# Reading the interface between a nanobody and RsmD

The target is RsmD, the 16S rRNA (guanine(966)-N(2))-methyltransferase of Buchnera aphidicola.

Target sequence: MKKKSYKKKRIRIIGGFLKKKLLQVKETLNNRPTTNKKRETLFEWLRDSIKNSNCLDCFAGTGALGIEAISRGANKVLLLENNKMIISYIYKNIFNIPNISAIKIDALKWLKKKGIPYDIIFLDPPFKSNLLQKAISLLEKNNWIKPSSIVYIEKSKKYNLVNIPKSWILKKNTKNKNNEYFLYIKKKI

Starting nanobody, numbered sequentially along the chain: EVQLVESGGGLVQPGGSLRLSCAASGVTSSDYRMGWFRQAPGKGREFVATHVRSDGDERTNYADSVKGRFTISRDNAGNSVYLQMNSLRAEDTAVYYCLFQEYTAGGGRPFNLYWGQGTQVTVSS

The two are predicted to dock like this:
């Protein structure tokens, strides 16, 4: 018995000037596509903040979050990805998009540098790693965020809640069967 | 610091040719994209052509509207990129911007994308 079809994994940009763009993705065990529903929810949360923002996507993967951000009017977007194969697909997806950049680098190595504050930061690291906690610490320590910066965090429900700085105020959260999603804003002082 | 200087714009009749140049200084990266976007009055910046270098691989890419008429090329000395524009049409009228973007973590900078100031191309009878 022959099963009909195996779908190519496709990621479609949902809104903005790149609406309906299909991202080229590499099918690997380590390169999972985001769902359209997740990105719709996140960018509804960001609807009043995304325009003219500078965005950092620390664990870019396919680049879907950062590419959605530039499509919806972000000023500049930087994508970080350390996997050679994955970032080559990012380059294929962004070559014709203005004001978006990608760097092949380990996110923690990048965040250890003296930073420039971003308006919006996406933290969607691979699960089963302590990368999330380390990235949060480096963002706070090394000048990658400022008062009113927004930090998006995705984590698996299987792992304990990380230590969030007291100056980060939870604004939005949601969850599904396997994952939790948070939007924090760094408090003004 | 990367600096970009565009040149070669001007007025030309339909069917004519122009060659745009973009000279980059301060470039140290081996992985990058460099190329051309354009902006007509009242519109956003539109992709025209890029040269992408990554992991020793080089690729050129063109917008569908310019394929077969425009050719992007690079000068190994001085880090210049050129756009040869042939068979120009009225719809090619725009300000043409050079873009340079590093794909490596050179110099410790957190964002590595640069634009030129633009050069006007006008295609008119």
């Amino acid at each position: 018995m022959k099963k009909k079809s195996y779908k190519k994994k496709r990621i479609r940009i949902i809104g903005g000037f790149l609406k309906k763009k299909l991202l080229q993705v590499k099918e690997t065990l380590n390169n999972r596509p985001t769902t359209n529903k997740k990105r719709e929810t996140l960018f509804e949360w960001l609807r009043d903040s995304i325009k003219n923002s500078n965005c950092l996507d620390c664990f870019a993967g396919t680049g879907a979050l950062g590419i959605e951000a530039i499509s919806r009017g972000a000023n500049k977007v930087l994508l970080l990805e350390n996997n050679k194969m994955i970032i080559s697909y990012i380059y294929k997806n962004i070559f014709n998009i203005p004001n978006i950049s990608a760097i092949k680098i380990d996110a923690l190595k990048w965040l250890k540098k003296k930073g420039i504050p971003y308006d919006i930061i996406f933290l969607d690291p691979p699960f089963k790693s302590n990368l999330l906690q380390k990235a949060i610490s480096l963002l706070e320590k090394n000048n990658w965020i400022k008062p009113s910066s927004i930090v998006y965090i995705e984590k698996s429900k299987k792992y304990n809640l990380v230590n969030i700085p007291k100056s980060w105020i939870l604004k939005k959260n949601t969850k599904n069967k396997n994952n939790e999603y948070f939007l924090y804003i760094k408090k003004k002082i | 610091e990367v600096q970009l200087v565009e040149s070669g714009g001007g007025l030309v009749q339909p069917g004519g040719s122009l060659r745009l140049s973009c000279a980059a200084s301060g470039v140290t990266s081996s992985d990058y994209r460099m190329g051309w976007f354009r902006q007509a009055p009242g519109k956003g910046r539109e992709f025209v052509a890029t040269h992408v270098r990554s992991d020793g691989d080089e690729r050129t890419n063109y917008a569908d509207s310019v394929k077969g008429r425009f050719t992007i090329s690079r000068d190994n000395a001085g880090n210049s990129v050129y756009l040869q524009m042939n068979s120009l049409r009225a719809e090619d009228t725009a300000v043409y911007y050079c873009l340079f973007q590093e794909y490596t973590a050179g110099g410790g900078r957190p964002f590595n994308l640069y634009w030129g100031q633009g050069t006007q191309v006008t295609v008119s009878s």

All structures and binding outcomes here come from computation, and none has been measured.

## CDR contacts around the target's Tyr91 and Phe95

The first design, R33Y+Y103F, has far lower predicted affinity than the starting nanobody, which remains the template (the best design so far). In the template, Arg33 of CDR1 hydrogen-bonds to the target's backbone at Phe95, Ile97 and Ile100, while Tyr103 of CDR3 rests against the target's Tyr91. Tyrosine cannot reproduce arginine's fan of hydrogen-bond donors, and phenylalanine lacks tyrosine's hydroxyl. The variant has no reliable pose, and either swap could be responsible.

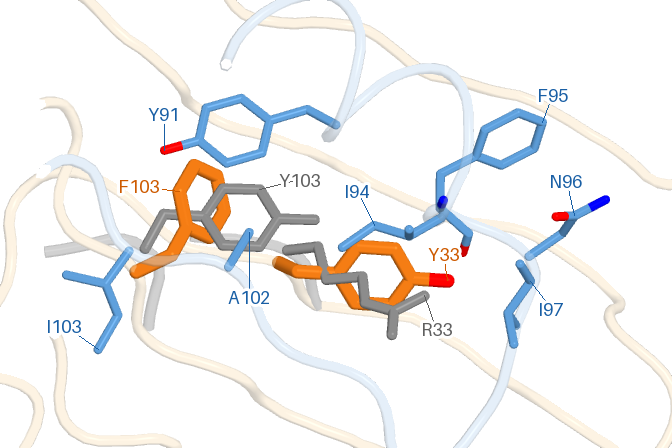
R33Y+Y103F laid onto the template's pose near the target's Tyr91, Phe95 and Ile97, with old side chains gray, new ones orange and target residues blue. The close-ups each come from a single predicted structure, whose polar contacts are dashed; the description keeps to bonds found in a majority of the models.

With T50W+P110W, computed binding drops sharply. The binder's Thr50, in CDR2, only grazes the target's Phe95, and its Pro110, in CDR3, sits against the target's Ile116 and Tyr118. Tryptophan is much bulkier than either residue, so crowding is plausible, but the variant cannot be placed with confidence. The template is unchanged.

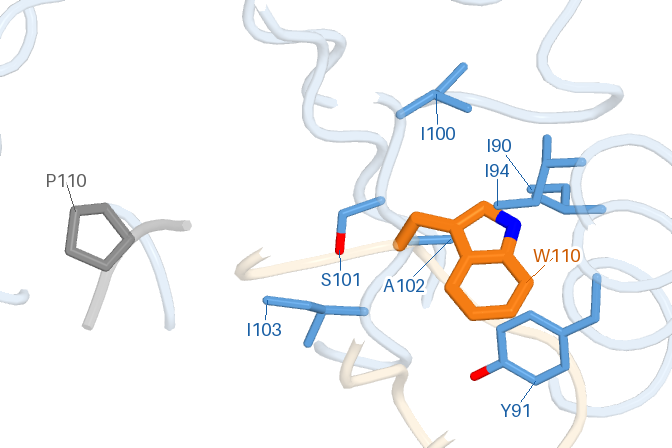
P110W laid onto the template's pose, with the target's Tyr91, Ile94, Ile100 and Ile103 among the residues drawn.

## CDR3 and the target surface from Ser101 to Tyr118

Predicted affinity is higher for A105P+G108R, which becomes the template. In CDR3, Ala105 just brushes the target's helical Trp110, whereas Pro105 lies against it. Gly108 hardly reaches the target's Lys113, but Arg108 leans on the target's Ile116, a surface suited to the nonpolar stem of arginine. Elsewhere, the binder's Arg33 gains a hydrogen bond to the backbone of the target's Pro98, its Leu99 settles against that proline, and its Asp55 forms a salt bridge with the target's Lys104. This design alone cannot divide the credit between the swaps.

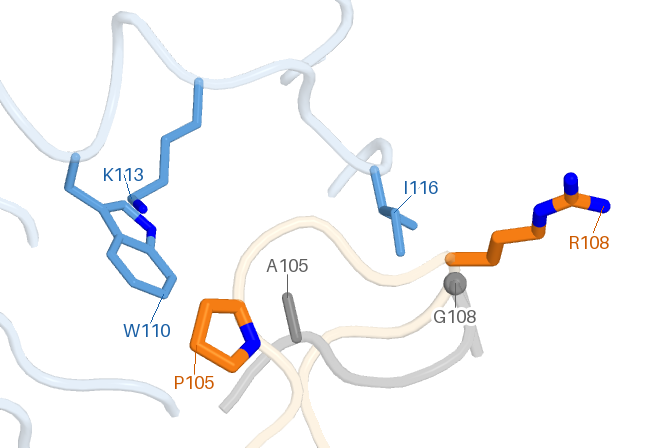
A105P+G108R beside the target's Trp110, Lys113 and Ile116, with the old binder laid onto the new pose.

R59E+Y103F sends computed binding far down and is set aside. In the current template, Arg59 of CDR2 lies along the target's Tyr91, and the binder's Tyr103 hydrogen-bonds to the target's Ser101. Glutamate reverses the charge beside an aromatic ring, where a cation is generally more welcome, and phenylalanine has no hydroxyl to offer the serine. Either change could matter, and no dependable pose emerges to separate them.

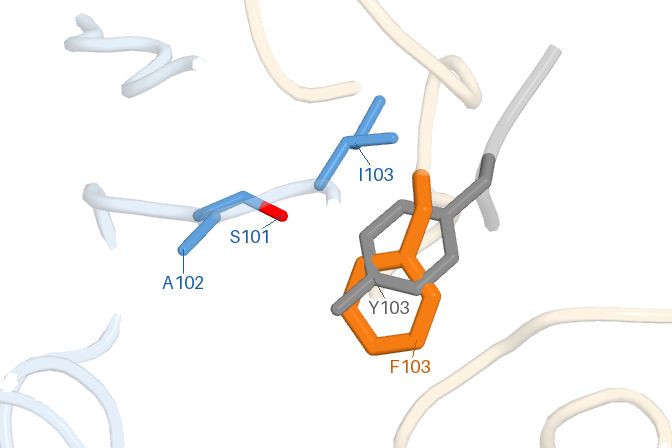
Y103F laid onto the template's pose near the target's Ser101, Ala102 and Ile103.

For D31I+P110I, computed binding goes up, and both swaps enter the template. Binder position 31, in CDR1, has no lasting target contact as either residue. At binder position 110, proline now touches the target's Asn54 and Tyr118, while isoleucine keeps these and also reaches Lys76 and Ile116. A branched hydrocarbon seems well suited to this patch, making P110I the likelier contributor, although it is not tested alone.

The binder's Gln101 also hydrogen-bonds to the backbone of the target's Ile100, and its Arg109 moves against the target's Lys113 despite their like charges. The salt bridge from the binder's Asp55 disappears, so that pairing appears dispensable.

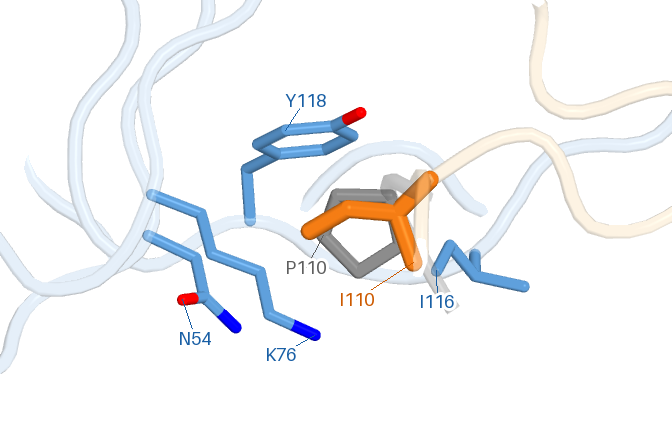
P110I among the target's Asn54, Lys76, Ile116 and Tyr118.

## The target's Pro98 loop and the contacts on either side

The single swap L113E makes predicted affinity much lower, so leucine stays. The binder's Leu113, near the end of CDR3, covers Pro98 and Asn99 in a target loop. With glutamate there, the complex has no trustworthy pose. A likely reason is that burying a carboxylate against a proline ring strips away its water without supplying a compensating charge.

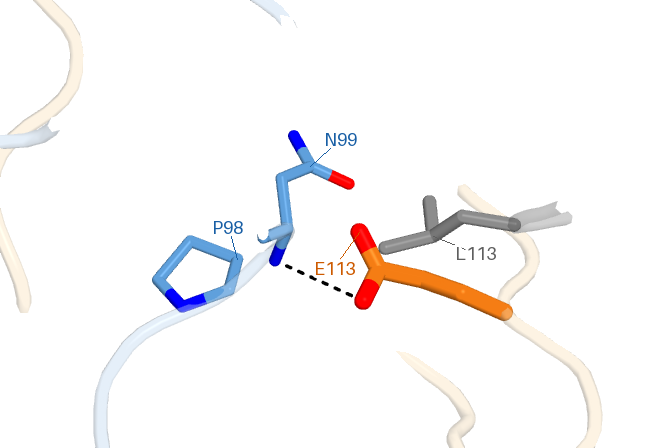
L113E next to the target's Pro98 and Asn99.

Computed binding falls steeply with Y103V, and the swap is discarded. The binder's Tyr103 has no persistent target contact in this template, yet replacing it with valine leaves no convincing pose. The contacts do not explain this. The tyrosine may help hold CDR3 in shape, a reminder that a residue can matter without steadily touching the target.

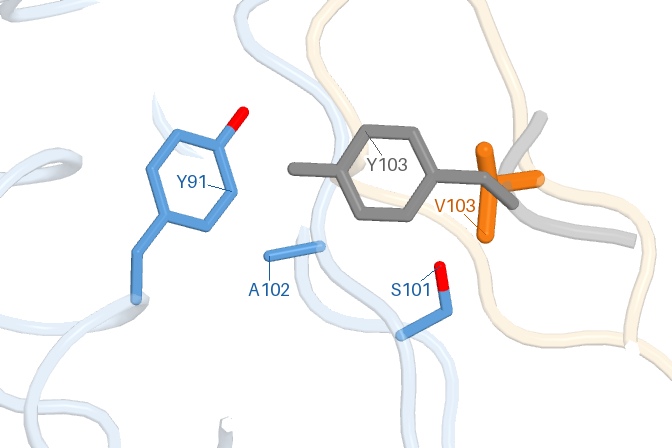
Y103V laid onto the template's pose near the target's Tyr91, Ser101 and Ala102.

R59K+Y103L also has far lower predicted affinity than the template. Lysine keeps the charge of the binder's Arg59 but lacks the flat guanidinium group that can lie against a ring such as the target's Tyr91. Leucine removes the aromatic side chain at binder position 103, where valine was already costly. With the pose uncertain and both positions changed, lysine cannot be judged on its own, and neither swap is kept.

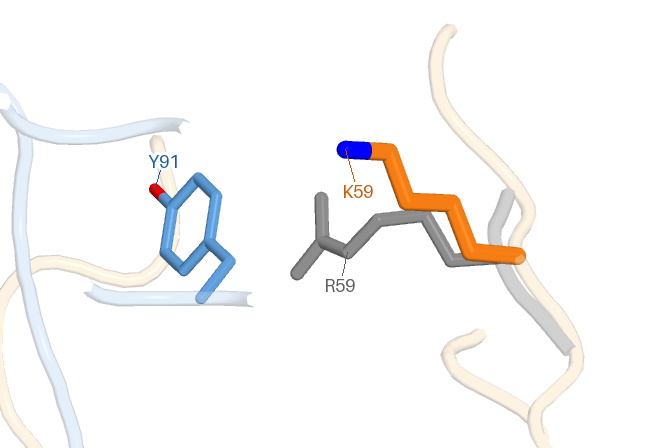
R59K laid onto the template's pose beside the target's Tyr91.

## Binder position 110 and the rest of CDR3

Under R59G+I110K, computed binding goes down a long way, and the template stands. Glycine removes the binder side chain that meets the target's Tyr91. Lysine replaces the isoleucine nestled among the target's Asn54, Lys76, Ile116 and Tyr118, bringing a positive charge to a largely nonpolar contact beside another lysine. Both changes look unfavorable, though the variant yields no firm pose to support either explanation.

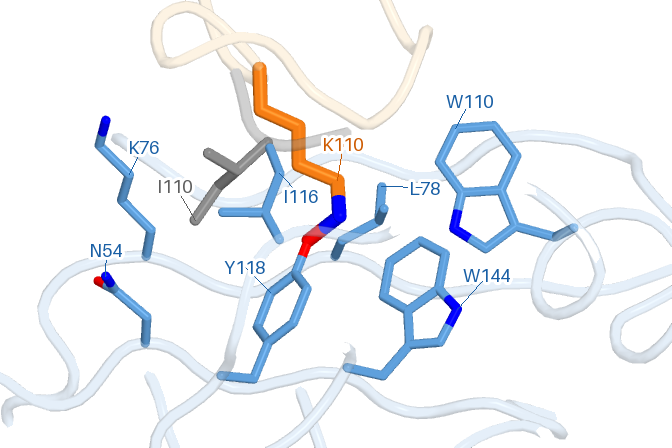
I110K at the target patch that includes Asn54, Lys76, Ile116 and Tyr118.

The pair Y103L+I110M gives much lower predicted affinity and is not carried forward. The binder's Leu103 skims the target's Ser101 and Ile103, where tyrosine had no steady contact. Its Met110 retains the target's Ile116 but loses Asn54, Lys76 and Tyr118. The neighboring Arg109 leaves the target's Lys113 and gives up a hydrogen bond to the backbone of Lys114. Flexible, unbranched methionine may fill the patch poorly, but losing Tyr103 could also account for the result.

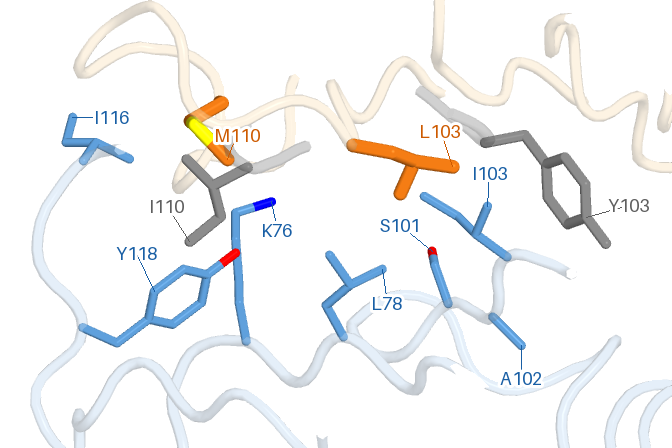
Y103L+I110M with the target's Lys76, Ser101, Ile103, Ile116 and Tyr118.

With E102D, predicted affinity is higher, and this design becomes the template. Neither glutamate nor aspartate at this CDR3 position makes a stable target contact, so the contacts leave the gain unexplained. The swap preserves the negative charge and shortens the side chain by one carbon, which might favor a useful loop conformation.

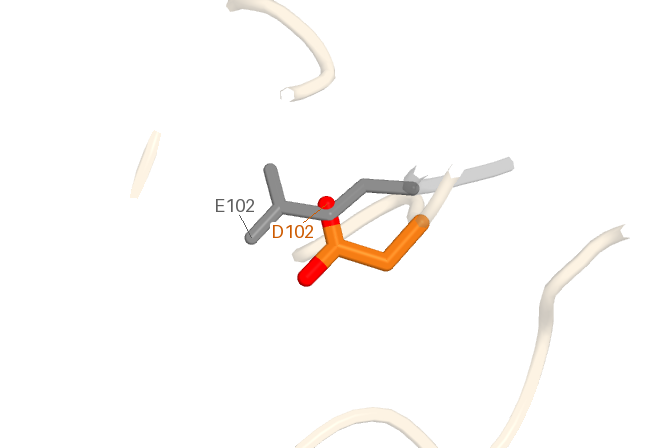
E102D on the binder, with no target residue close enough to be drawn.

Computed binding goes down for I110V, so isoleucine remains. The binder's Val110 still meets the target's Tyr118 but no longer reaches Asn54, Lys76 or Ile116. Farther away, the binder's Arg33 loses its hydrogen bond to the backbone of the target's Ile100. Valine is branched and nonpolar like isoleucine, only a carbon smaller, so this isolated swap suggests that the patch needs reach as well as hydrophobicity.

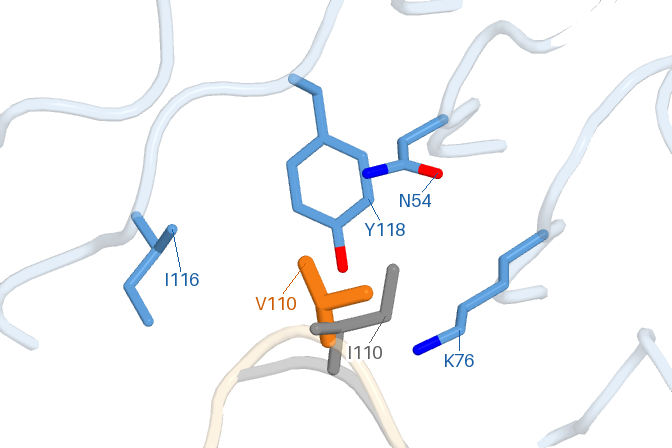
I110V facing the target's Asn54, Lys76, Ile116 and Tyr118.

## Binder side chains near Pro98, Tyr91 and the target's Trp110

N112I+L113S lowers predicted affinity greatly and is dropped. Binder position 112 makes only glancing contact with the target's Lys76, whether asparagine or isoleucine. The binder's Ser113 hydrogen-bonds to the target's Asn99 but gives up leucine's cover over Pro98. The binder's Leu99 also leaves that proline, its Arg59 leaves the target's Tyr91, and its Arg33 trades the backbone of the target's Pro98 for that of Ile94. Together with L113E, this suggests that a polar group is a poor substitute for nonpolar cover here, although N112I may contribute.

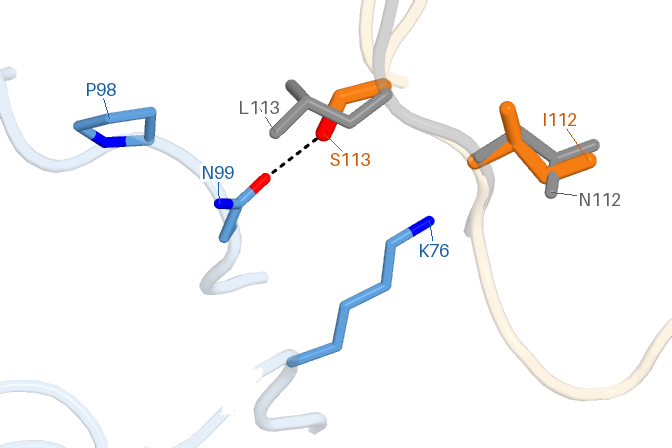
N112I+L113S near the target's Lys76, Pro98 and Asn99.

Predicted affinity is lower with R59L, and the template keeps arginine. The binder's Leu59 still rests against the target's Tyr91, but its Gln101 loses the hydrogen bond to the backbone of the target's Ile100. Touching the ring is apparently not enough. Arginine's length and flat, charged tip may hold the binder in a better position.

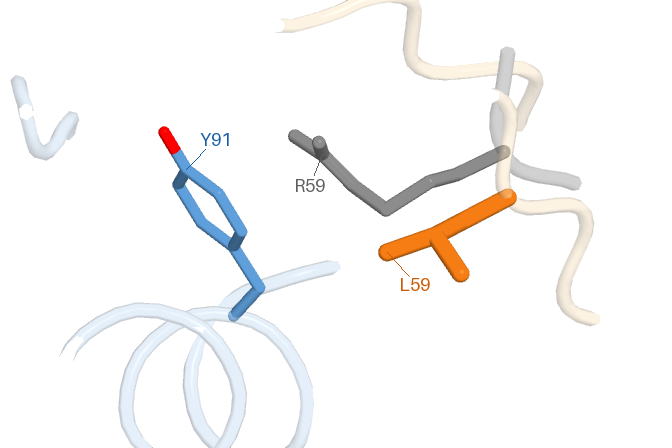
R59L beside the target's Tyr91.

P105A, a return to the starting residue, leaves computed binding essentially unchanged, and the template retains proline. By now the binder's Pro105 only brushes the target's Trp110 and Lys113, and alanine makes no regular contact. Proline therefore seems to add little in this setting. That hints that G108R drove the earlier joint gain, though the template has changed since then.

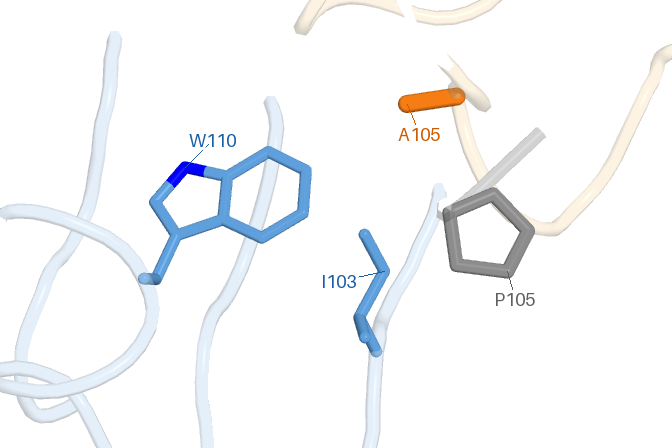
P105A near the target's Ile103 and Trp110, with the old binder laid onto the new pose.

With L99I+Y103G, computed binding goes far down, and neither swap is adopted. The binder's Leu99 fits against the target's Pro98, whereas isoleucine, which branches closer to the backbone, scarcely reaches it. The binder's Tyr103 lightly touches the target's Ile103, and glycine has no steady contact. Thinner cover over the proline and a looser CDR3 are both plausible causes, and their effects cannot be separated.

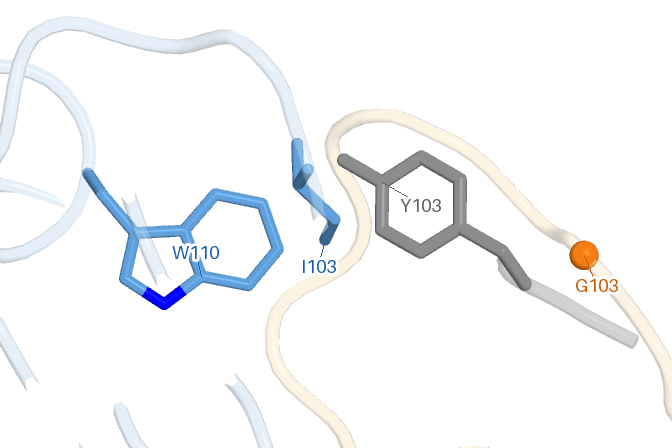
Y103G near the target's Ile103 and Trp110.

## The assembled interface

The best design overall carries D31I+E102D+A105P+G108R+P110I. Its predicted affinity is far higher than that of the starting nanobody, and its interface is modelled with confidence.

Its sequence is: EVQLVESGGGLVQPGGSLRLSCAASGVTSSIYRMGWFRQAPGKGREFVATHVRSDGDERTNYADSVKGRFTISRDNAGNSVYLQMNSLRAEDTAVYYCLFQDYTPGGRRIFNLYWGQGTQVTVSS

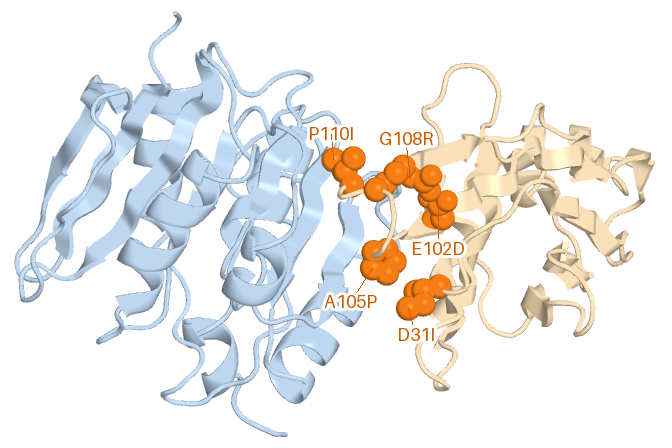
The whole final complex, with the target pale blue, the binder pale orange and side chains that differ from the start as orange spheres.

## What the predictions favor against RsmD

The predictions favor a binder that grips the target's Phe95–Ile100 segment with backbone hydrogen bonds and nonpolar cover. The binder's Arg33 and Gln101 supply the hydrogen bonds. Its Leu99 and Leu113, with framework residues Phe37 and Trp115, surround the target's Pro98, while its Phe47 and Asn61 meet Phe95. Alongside, arginine is preferred at binder position 59, against the target's Tyr91.

CDR3 extends the interface. Isoleucine is the favored residue among those tried at binder position 110, spanning the target's Asn54, Lys76, Ile116 and Tyr118. The binder's Phe111 lies across the strands bearing the target's Lys76–Leu78 and Ile100–Ser101. Its Arg109 contacts the target's Trp110, Lys113, Gly115, Ile116 and Trp144 and hydrogen-bonds to the backbone of Lys114. Neither Phe111 nor Arg109 is swapped, so their importance is inferred from contacts alone.

The predictions also favor keeping the binder's Tyr103 and Asp102, despite their scant contacts, and probably Arg108, while position 105 tolerates proline or alanine. They argue against replacing Tyr103, placing a charged or small polar residue at position 113, exchanging Arg59 for leucine, or shortening Ile110. Designs with tryptophan, lysine or methionine at binder position 110 also have much lower predicted affinity, though each carries a second swap that may share the blame.